# Shaping a minibinder against a Kushneria FAS1 protein

The target is a FAS1 domain-containing protein from Kushneria.

Target sequence: MKTLYRSVWVAACLVLASGGMAPMVQAQAGAQSAPQQQPGDITEHENQTLLETLKASGHFNTLVKAIDEAGMSDMLNDNGPYTVFAPTDEAFARLPQGEREALLGGEHEEWLKKVLRYHMLPGMVPASEFNVLGRPQALVGQLGLKAQDGRYFVNDVPVDPQEIRAHNGIVHPIEGVLIPWDATGLRPDT

Starting binder sequence: DELEEEIEEIEEILEKISEIIDKLMDLADKVDDELAKIAFKLAFEYAMLRNELAKYKARRAAQ

Computed backbone of the complex, before any changes:
Amino acid sequence: MKTLYRSVWVAACLVLASGGMAPMVQAQAGAQSAPQQQPGDITEHENQTLLETLKASGHFNTLVKAIDEAGMSDMLNDNGPYTVFAPTDEAFARLPQGEREALLGGEHEEWLKKVLRYHMLPGMVPASEFNVLGRPQALVGQLGLKAQDGRYFVNDVPVDPQEIRAHNGIVHPIEGVLIPWDATGLRPDT
Amino acid sequence: DELEEEIEEIEEILEKISEIIDKLMDLADKVDDELAKIAFKLAFEYAMLRNELAKYKARRAAQ
């Protein structure tokens, strides 16, 4: 029952990887454009996984701890690609105390996993694609993406326009925690 | 046109599938690690499909 789509996925991944070889020839032609200055060195993060990137920033300590408690660290190190809307430590601090305790207190692992998966899209989704996707499917539920007048939002939460690229994904820092709709009663009453 | 109507019908079906997958993810985490892994893989592949469809629709709307 799972053999059919597994075979299709493997073949699709191999074809996409093979199709990437042609740009190496074009990259040689592009070397003549190298005089253009680029702000910052974005390639420094592309040798790091999503988890390593979150740790190295120093602004996502609460998120990193939550990922570890949920048992999702390996997912961010070895799998992907993912796009992660990463709440800052300040964003977690803005949650009402009861809601923060319910999420981070260690008693509601399934709810924490659902909340964390709601912050994640499969694939690489740079901010330039927000309006193209509009309401993409996250790993759980749908997110509302918007880009307008140089400002970016997910579910009306402001998104830092400086995305961080990792080896296996993209990190978008955000100023609030995204809470999914709870259809099955996982959310604690407290 | 007829193609756009077919896409809308497919999207209604996909919305029902999205609801089923979300419920499966919630329930699978409560029951069994192996079921949770299967549900997660399904949710990932489904989300990829939904997002590719959204890109297709956006390109059609820009024409």

All structures and binding outcomes here are computed predictions, not measurements.

## Charges and hydrogen bonds on the two helices

Asp29Lys is predicted to be unfavorable for binding the target. In the starting design, our first parent, Asp29 on helix 1 forms a salt bridge with target Arg117. Lysine reverses the charge, probably turning attraction into repulsion, and the mutant cannot be placed reliably on the target. Asp29 stays.

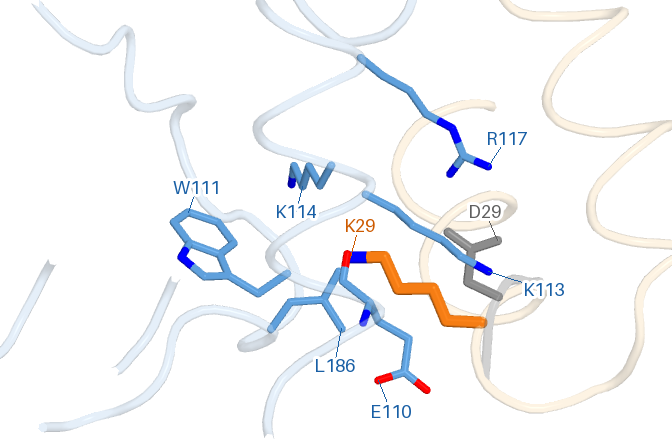
Asp29Lys laid onto the parent's pose, with the old side chain gray, the new one orange, and target residues including Lys113 and Arg117 blue. Only one of the repeated predictions is pictured each time, with dashes for its possible hydrogen bonds; the text counts only contacts that most of the models share.

Predicted affinity after Asn51Gln + Lys55Arg stands far above the parent's. On helix 2, Asn51 touches target Pro136 and hydrogen-bonds to the Gln137 backbone; the longer glutamine bonds instead to the backbone of target Pro122 and rests against Leu133. Arg55 keeps lysine's salt bridge to target Glu129 and its contact with Leu133, while binder Asp22 and Ala54 gain contacts. The credit cannot be divided, and both mutations enter the new parent.

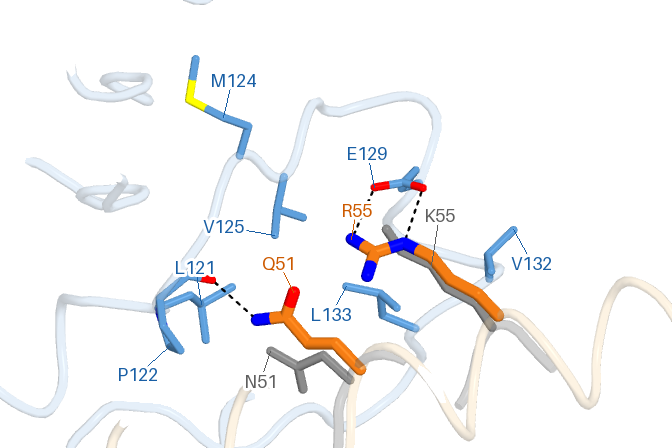
Asn51Gln + Lys55Arg with target Pro122, Glu129 and Leu133.

With Asp22Ser present, the binder's hold is expected to loosen. Asp22, on helix 1, touches target Val140 and hydrogen-bonds to Gln137 and the Gly141 backbone. Serine keeps no lasting contact, presumably being too short to reach these partners, so Asp22 remains.

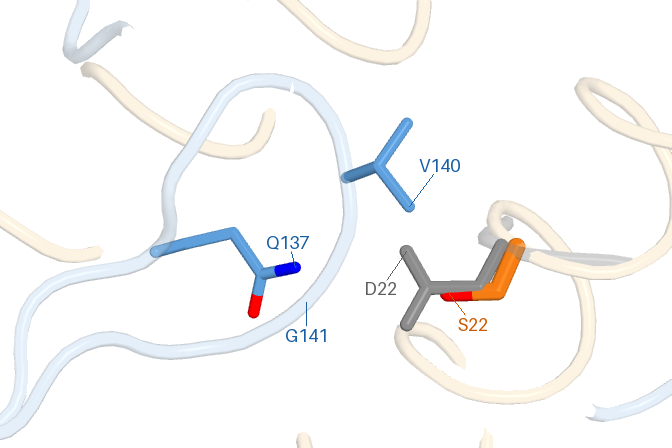
Asp22Ser with target Gln137, Val140 and Gly141.

## The face against target Pro122 and Gln137

By the model's account, Met48Ile + Arg50His likely enhances binding. On helix 2, Ile48 takes over methionine's contact with target Pro122, and His50 lies against both Pro136 and Gln137, where arginine meets only the latter. The binder shifts, bringing Phe40 to target Arg117 and Phe44 to Gly80 while giving up some helix 1 contacts. More compact side chains may suit these loops, though neither mutation is tested alone. Both carry forward.

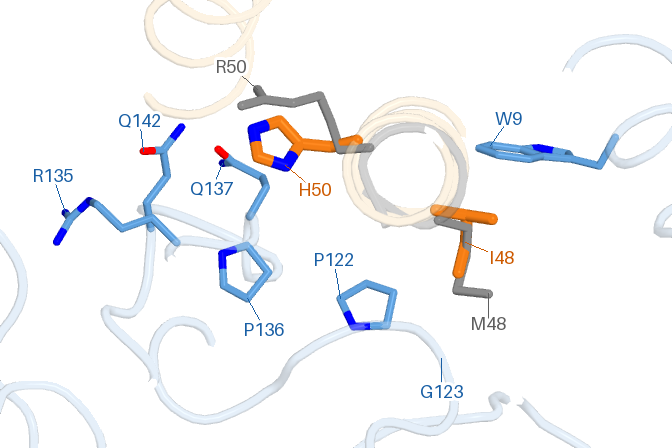
Met48Ile + Arg50His, with the parent laid onto the new pose, beside target Pro122, Pro136 and Gln137.

Should Phe44Lys be adopted, the target is predicted to be held more weakly. Phe44 on helix 2 covers target Gly80, Tyr82 and Pro122. Lysine still reaches the last two, but loses Gly80 as the pose moves. A flexible, charged chain probably suits this largely nonpolar patch less well than a ring, and the parent keeps Phe44.

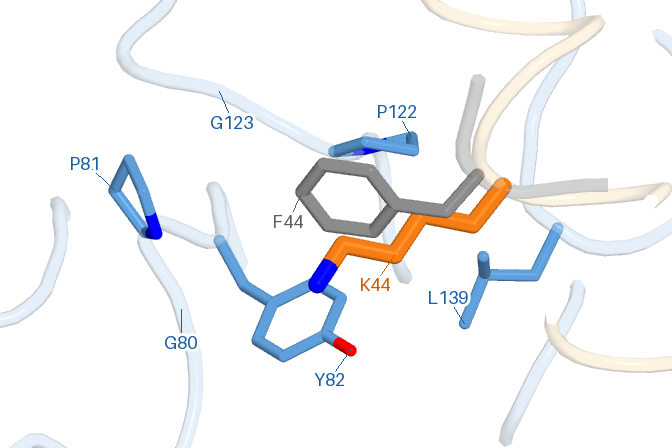
Phe44Lys with target Gly80, Tyr82 and Pro122.

Ala47Ile raises this binder's computed affinity. Ala47, in the middle of helix 2, touches target Pro122 and Gln137; isoleucine keeps both and extends to Leu139, plausibly filling spare nonpolar space. In the adjusted pose, binder Ile21 meets target Gln137 and Phe40 meets Leu139, although Asp22 loses its bond to target Gly141. This mutant becomes the parent.

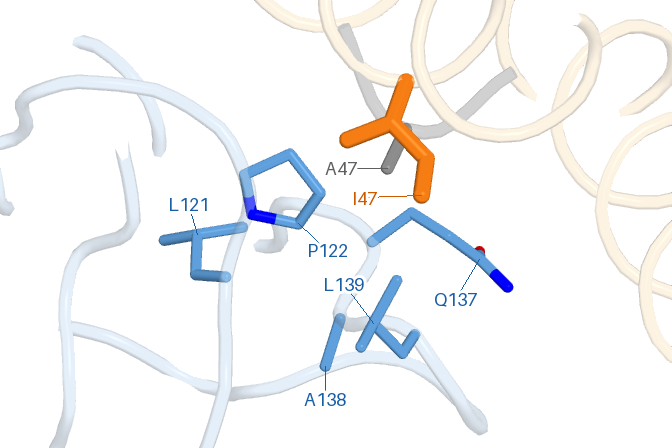
Ala47Ile with target Pro122, Gln137 and Leu139.

## Helix 2 and its neighbors

Gln51Asn + Tyr56Ile is modelled as strongly unfavorable. In the parent, Gln51 bonds to the backbone of target Pro122 and touches Leu133, while Tyr56 only grazes target Leu14. The mutant has no dependable bound structure. Shortening residue 51 could break the hydrogen bond, but losing the tyrosine ring may also matter. Neither mutation is kept.

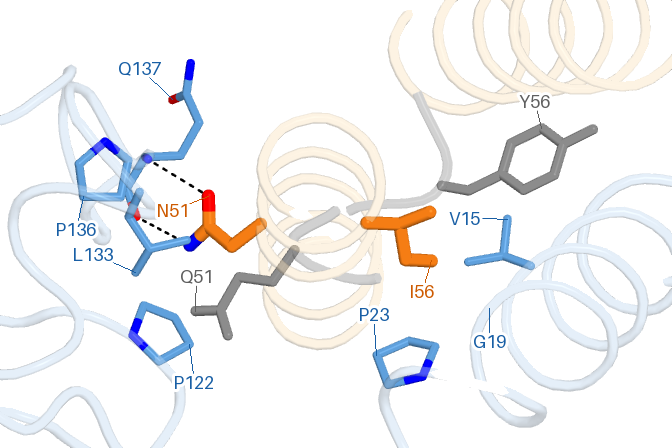
Gln51Asn + Tyr56Ile with target Val15, Pro122 and Leu133.

Computed affinity after Ile21Leu + Leu49Pro falls far below the parent's. Ile21 on helix 1 rests on target Gln137, Leu49 has no regular partner on the target, and no convincing complex emerges for the mutant. Proline lacks the backbone NH that a helix needs, so distortion of helix 2 is a reasonable suspect, though Leu21 may contribute. The parent stands.

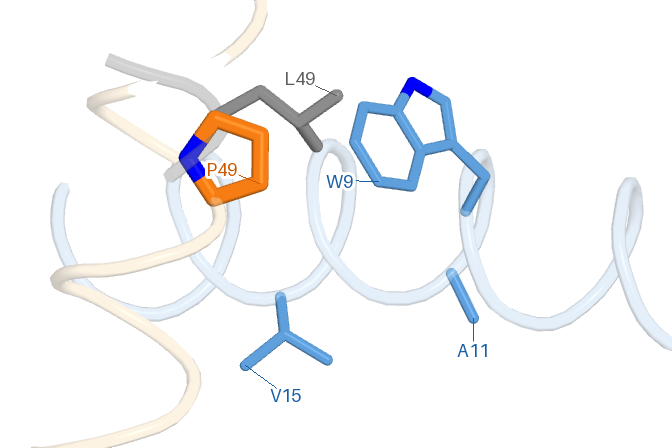
Leu49Pro with target Trp9, Ala11 and Val15.

With Glu45Asp + Glu52Asp present, the predicted hold stays about the same. Position 45 makes no persistent target contact in either form, and position 52 loses only a glancing touch with target Val15. Both keep their charge, so shortening them apparently costs little. The parent is retained.

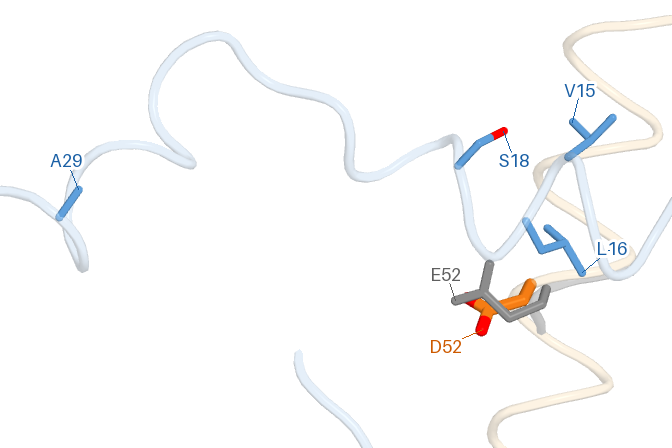
Glu52Asp with target Val15 and Leu16.

According to the model, Ile47Ser + Arg55Lys likely diminishes binding. Ser47 still touches target Pro122 and adds a hydrogen bond to the Gln137 backbone, but no longer reaches Leu139. Lys55 stays against target Val132 and Leu133 but lacks arginine's salt bridge to Glu129. Either loss could outweigh the new bond, and the pair is dropped.

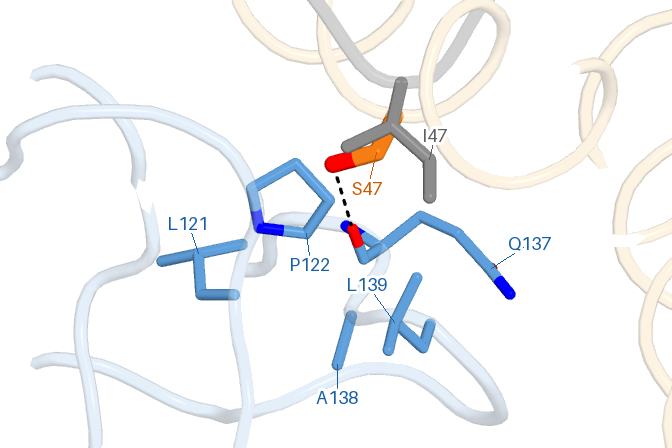
Ile47Ser with target Pro122, Gln137 and Leu139.

If Ile47Ala + Leu49Ala is adopted, a weaker grip on the target is expected. Position 49 has no consistent target contact either way. Ala47 loses target Leu139, and the pose shifts so that binder Ile21, Met25 and Phe40 shed the contacts that came with Ile47. This reversal points toward position 47, though Ala49 may play a part. Neither mutation is carried forward.

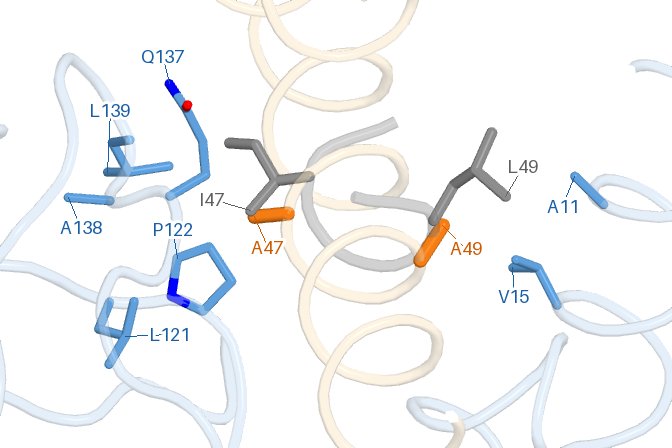
Ile47Ala + Leu49Ala with target Val15, Pro122, Gln137 and Leu139.

Ile48Tyr + Arg59Met sharply lowers modelled affinity. Ile48 sits against target Pro122, whereas Arg59, near the end of helix 2, has no stable target contact. Tyrosine may be too bulky beside the proline, but the mutant's placement is too uncertain to confirm this. The parent is unchanged.

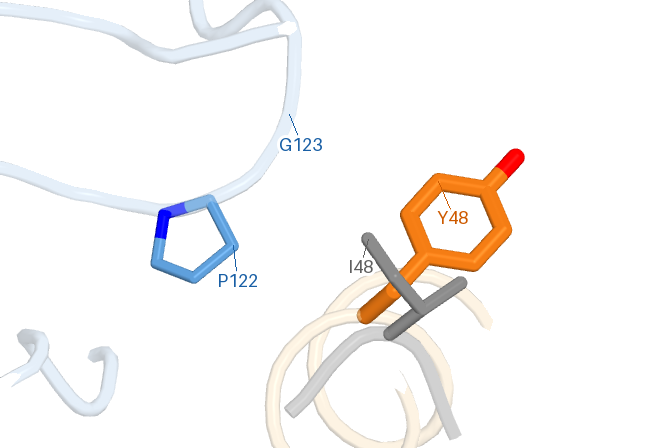
Ile48Tyr with target Pro122 and Gly123.

## Helix 1 beside the target's Gln137 loop

The prediction for Asp22His + Leu53Ser is strongly unfavorable. Asp22 hydrogen-bonds to target Gln137 in the parent, Leu53 makes no lasting target contact, and the mutant finds no trustworthy pose. Histidine might disrupt that bond, or serine might weaken the binder's own helical packing. Both are discarded.

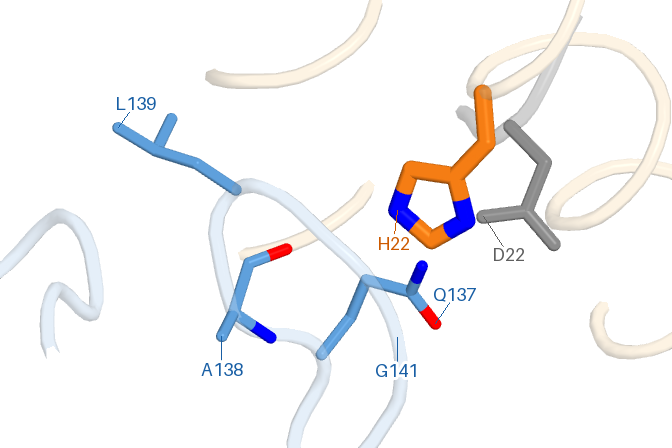
Asp22His laid onto the parent's pose, with target Gln137, Leu139 and Gly141.

Predicted affinity after Ile21Val stands above the parent's. Valine, one carbon smaller, keeps the contact with target Gln137. Nearby, binder Ser18 settles against target Gln142 and Asp22 regains its bond to the Gly141 backbone, suggesting that helix 1 now seats better on this loop. There are apparent costs, as Asp29 approaches the like-charged target Glu110 and Phe44 leaves target Pro81. This is the new parent.

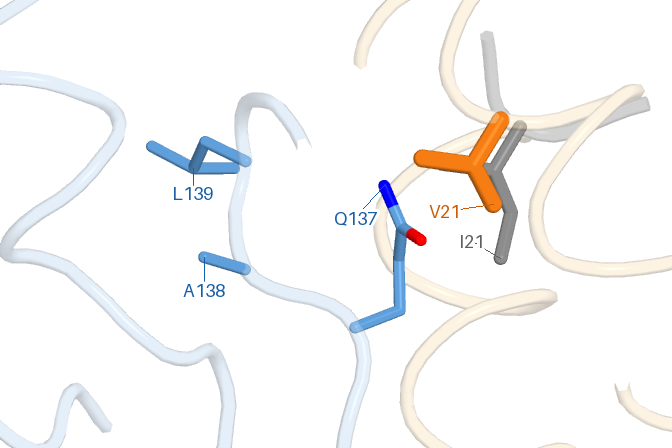
Ile21Val with target Gln137, Ala138 and Leu139.

## The nonpolar patch and the outer edges

With Phe40Ile + Tyr56Phe present, the hold is predicted to loosen greatly. Phe40 lies on target Met75 and Leu139, but isoleucine merely brushes Tyr82. Farther along helix 2, residue 56 moves from target Ala11 to target Leu14 and Ser18. The shifted binder also loses hydrogen bonds to target Gln137 and Gln142. The Phe40 ring may be an anchor, though the two mutations are not separated. Neither is kept.

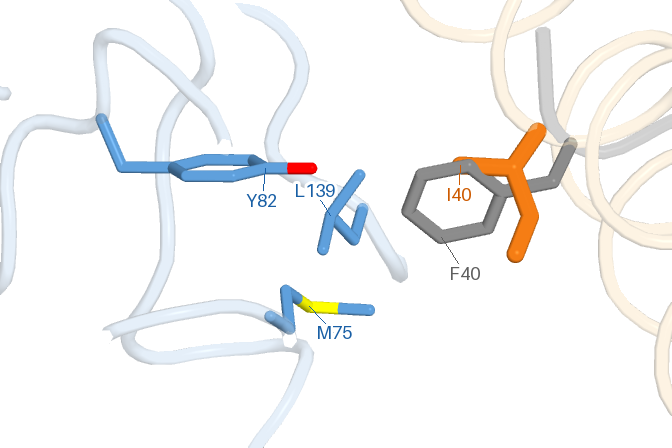
Phe40Ile with target Met75, Tyr82 and Leu139.

From what the model says, Glu6Trp + Ile47Met likely diminishes binding by a wide margin. Position 6 on helix 1 has no regular target contact before or after, and Met47 touches target Pro122, Gln137 and Leu139 just as isoleucine does. The pose moves, but the contacts do not explain so large a loss. The parent stays.

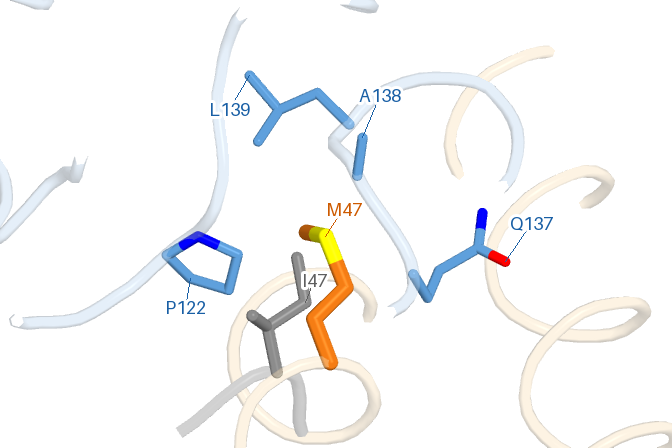
Ile47Met with target Pro122, Gln137 and Leu139.

Should Ile48Tyr + Ala58Leu be adopted, the target is expected to be held far more weakly. The parent's Ile48 rests on target Pro122 and its Ala58 skims Val132; the mutant cannot be positioned with confidence. Both Tyr48 mutants fare alike, which strengthens the suspicion of crowding, although each carries a second change. This pair is also set aside.

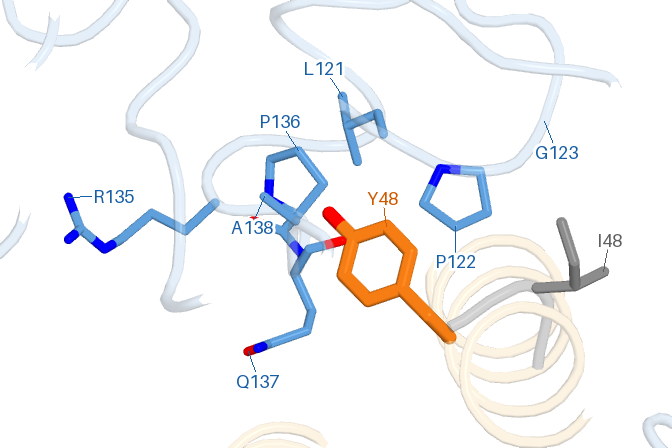
Ile48Tyr laid onto the parent's pose, with target Pro122, Gly123 and Gln137.

Glu5Met leaves computed affinity about unchanged. Glu5, near the start of helix 1, only just reaches target Leu4, and methionine finds no steady partner. The position appears peripheral, and the parent keeps Glu5.

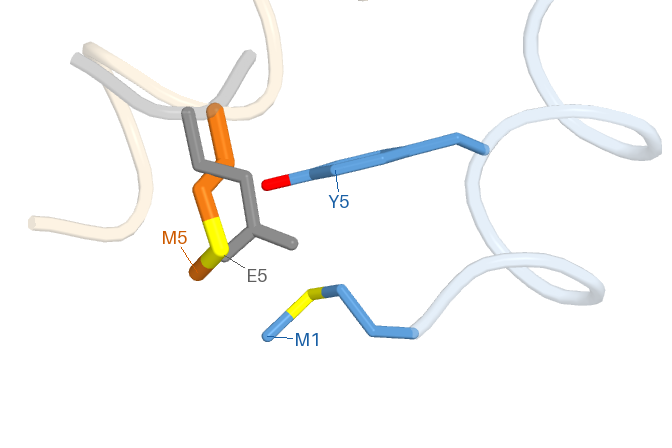
Glu5Met with target Met1 and Tyr5.

## The whole interface

The best design carries Ile21Val + Ala47Ile + Met48Ile + Arg50His + Asn51Gln + Lys55Arg. It is predicted to bind far better than the starting design, and its interface is modelled with confidence.

Its sequence: DELEEEIEEIEEILEKISEIVDKLMDLADKVDDELAKIAFKLAFEYIILHQELARYKARRAAQ

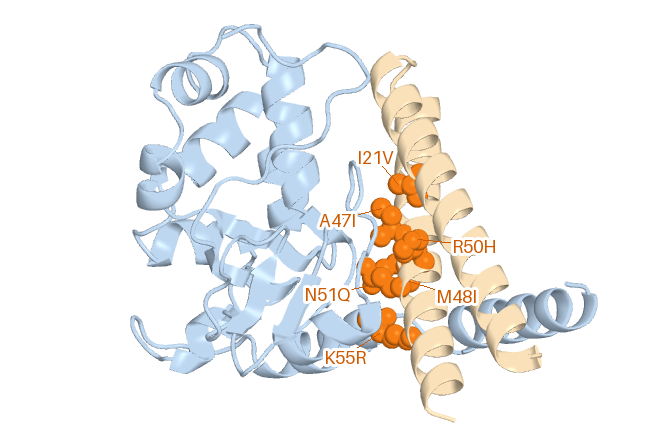
The final complex, with the target pale blue, the binder pale orange and side chains that differ from the start as orange spheres.

The predictions favor a nonpolar face on binder helix 2: Phe40 on target Met75 and Leu139, Phe44 on Gly80, Tyr82 and Pro122, Ile47 spanning Pro122 to Leu139, and a compact Ile48 against Pro122. Beside this face they favor His50 on target Pro136 and Gln137, Gln51 reaching the Pro122 backbone, and Arg55 pairing with Glu129. Among these binder positions, only 44 and 47 are tested singly.

On helix 1, they favor a small, branched Val21 against target Gln137, Asp22 hydrogen-bonding to Gln137 and Gly141, and an acidic residue 29 opposite Arg117. Binder positions 5, 45 and 52 tolerate the changes tried.

The predictions argue against lysine at binder position 29 or 44 and serine at 22. Less certainly, because the evidence comes from paired mutations, they also discourage removing the ring at 40, putting serine or methionine at 47, enlarging 48 to tyrosine, and placing proline within helix 2.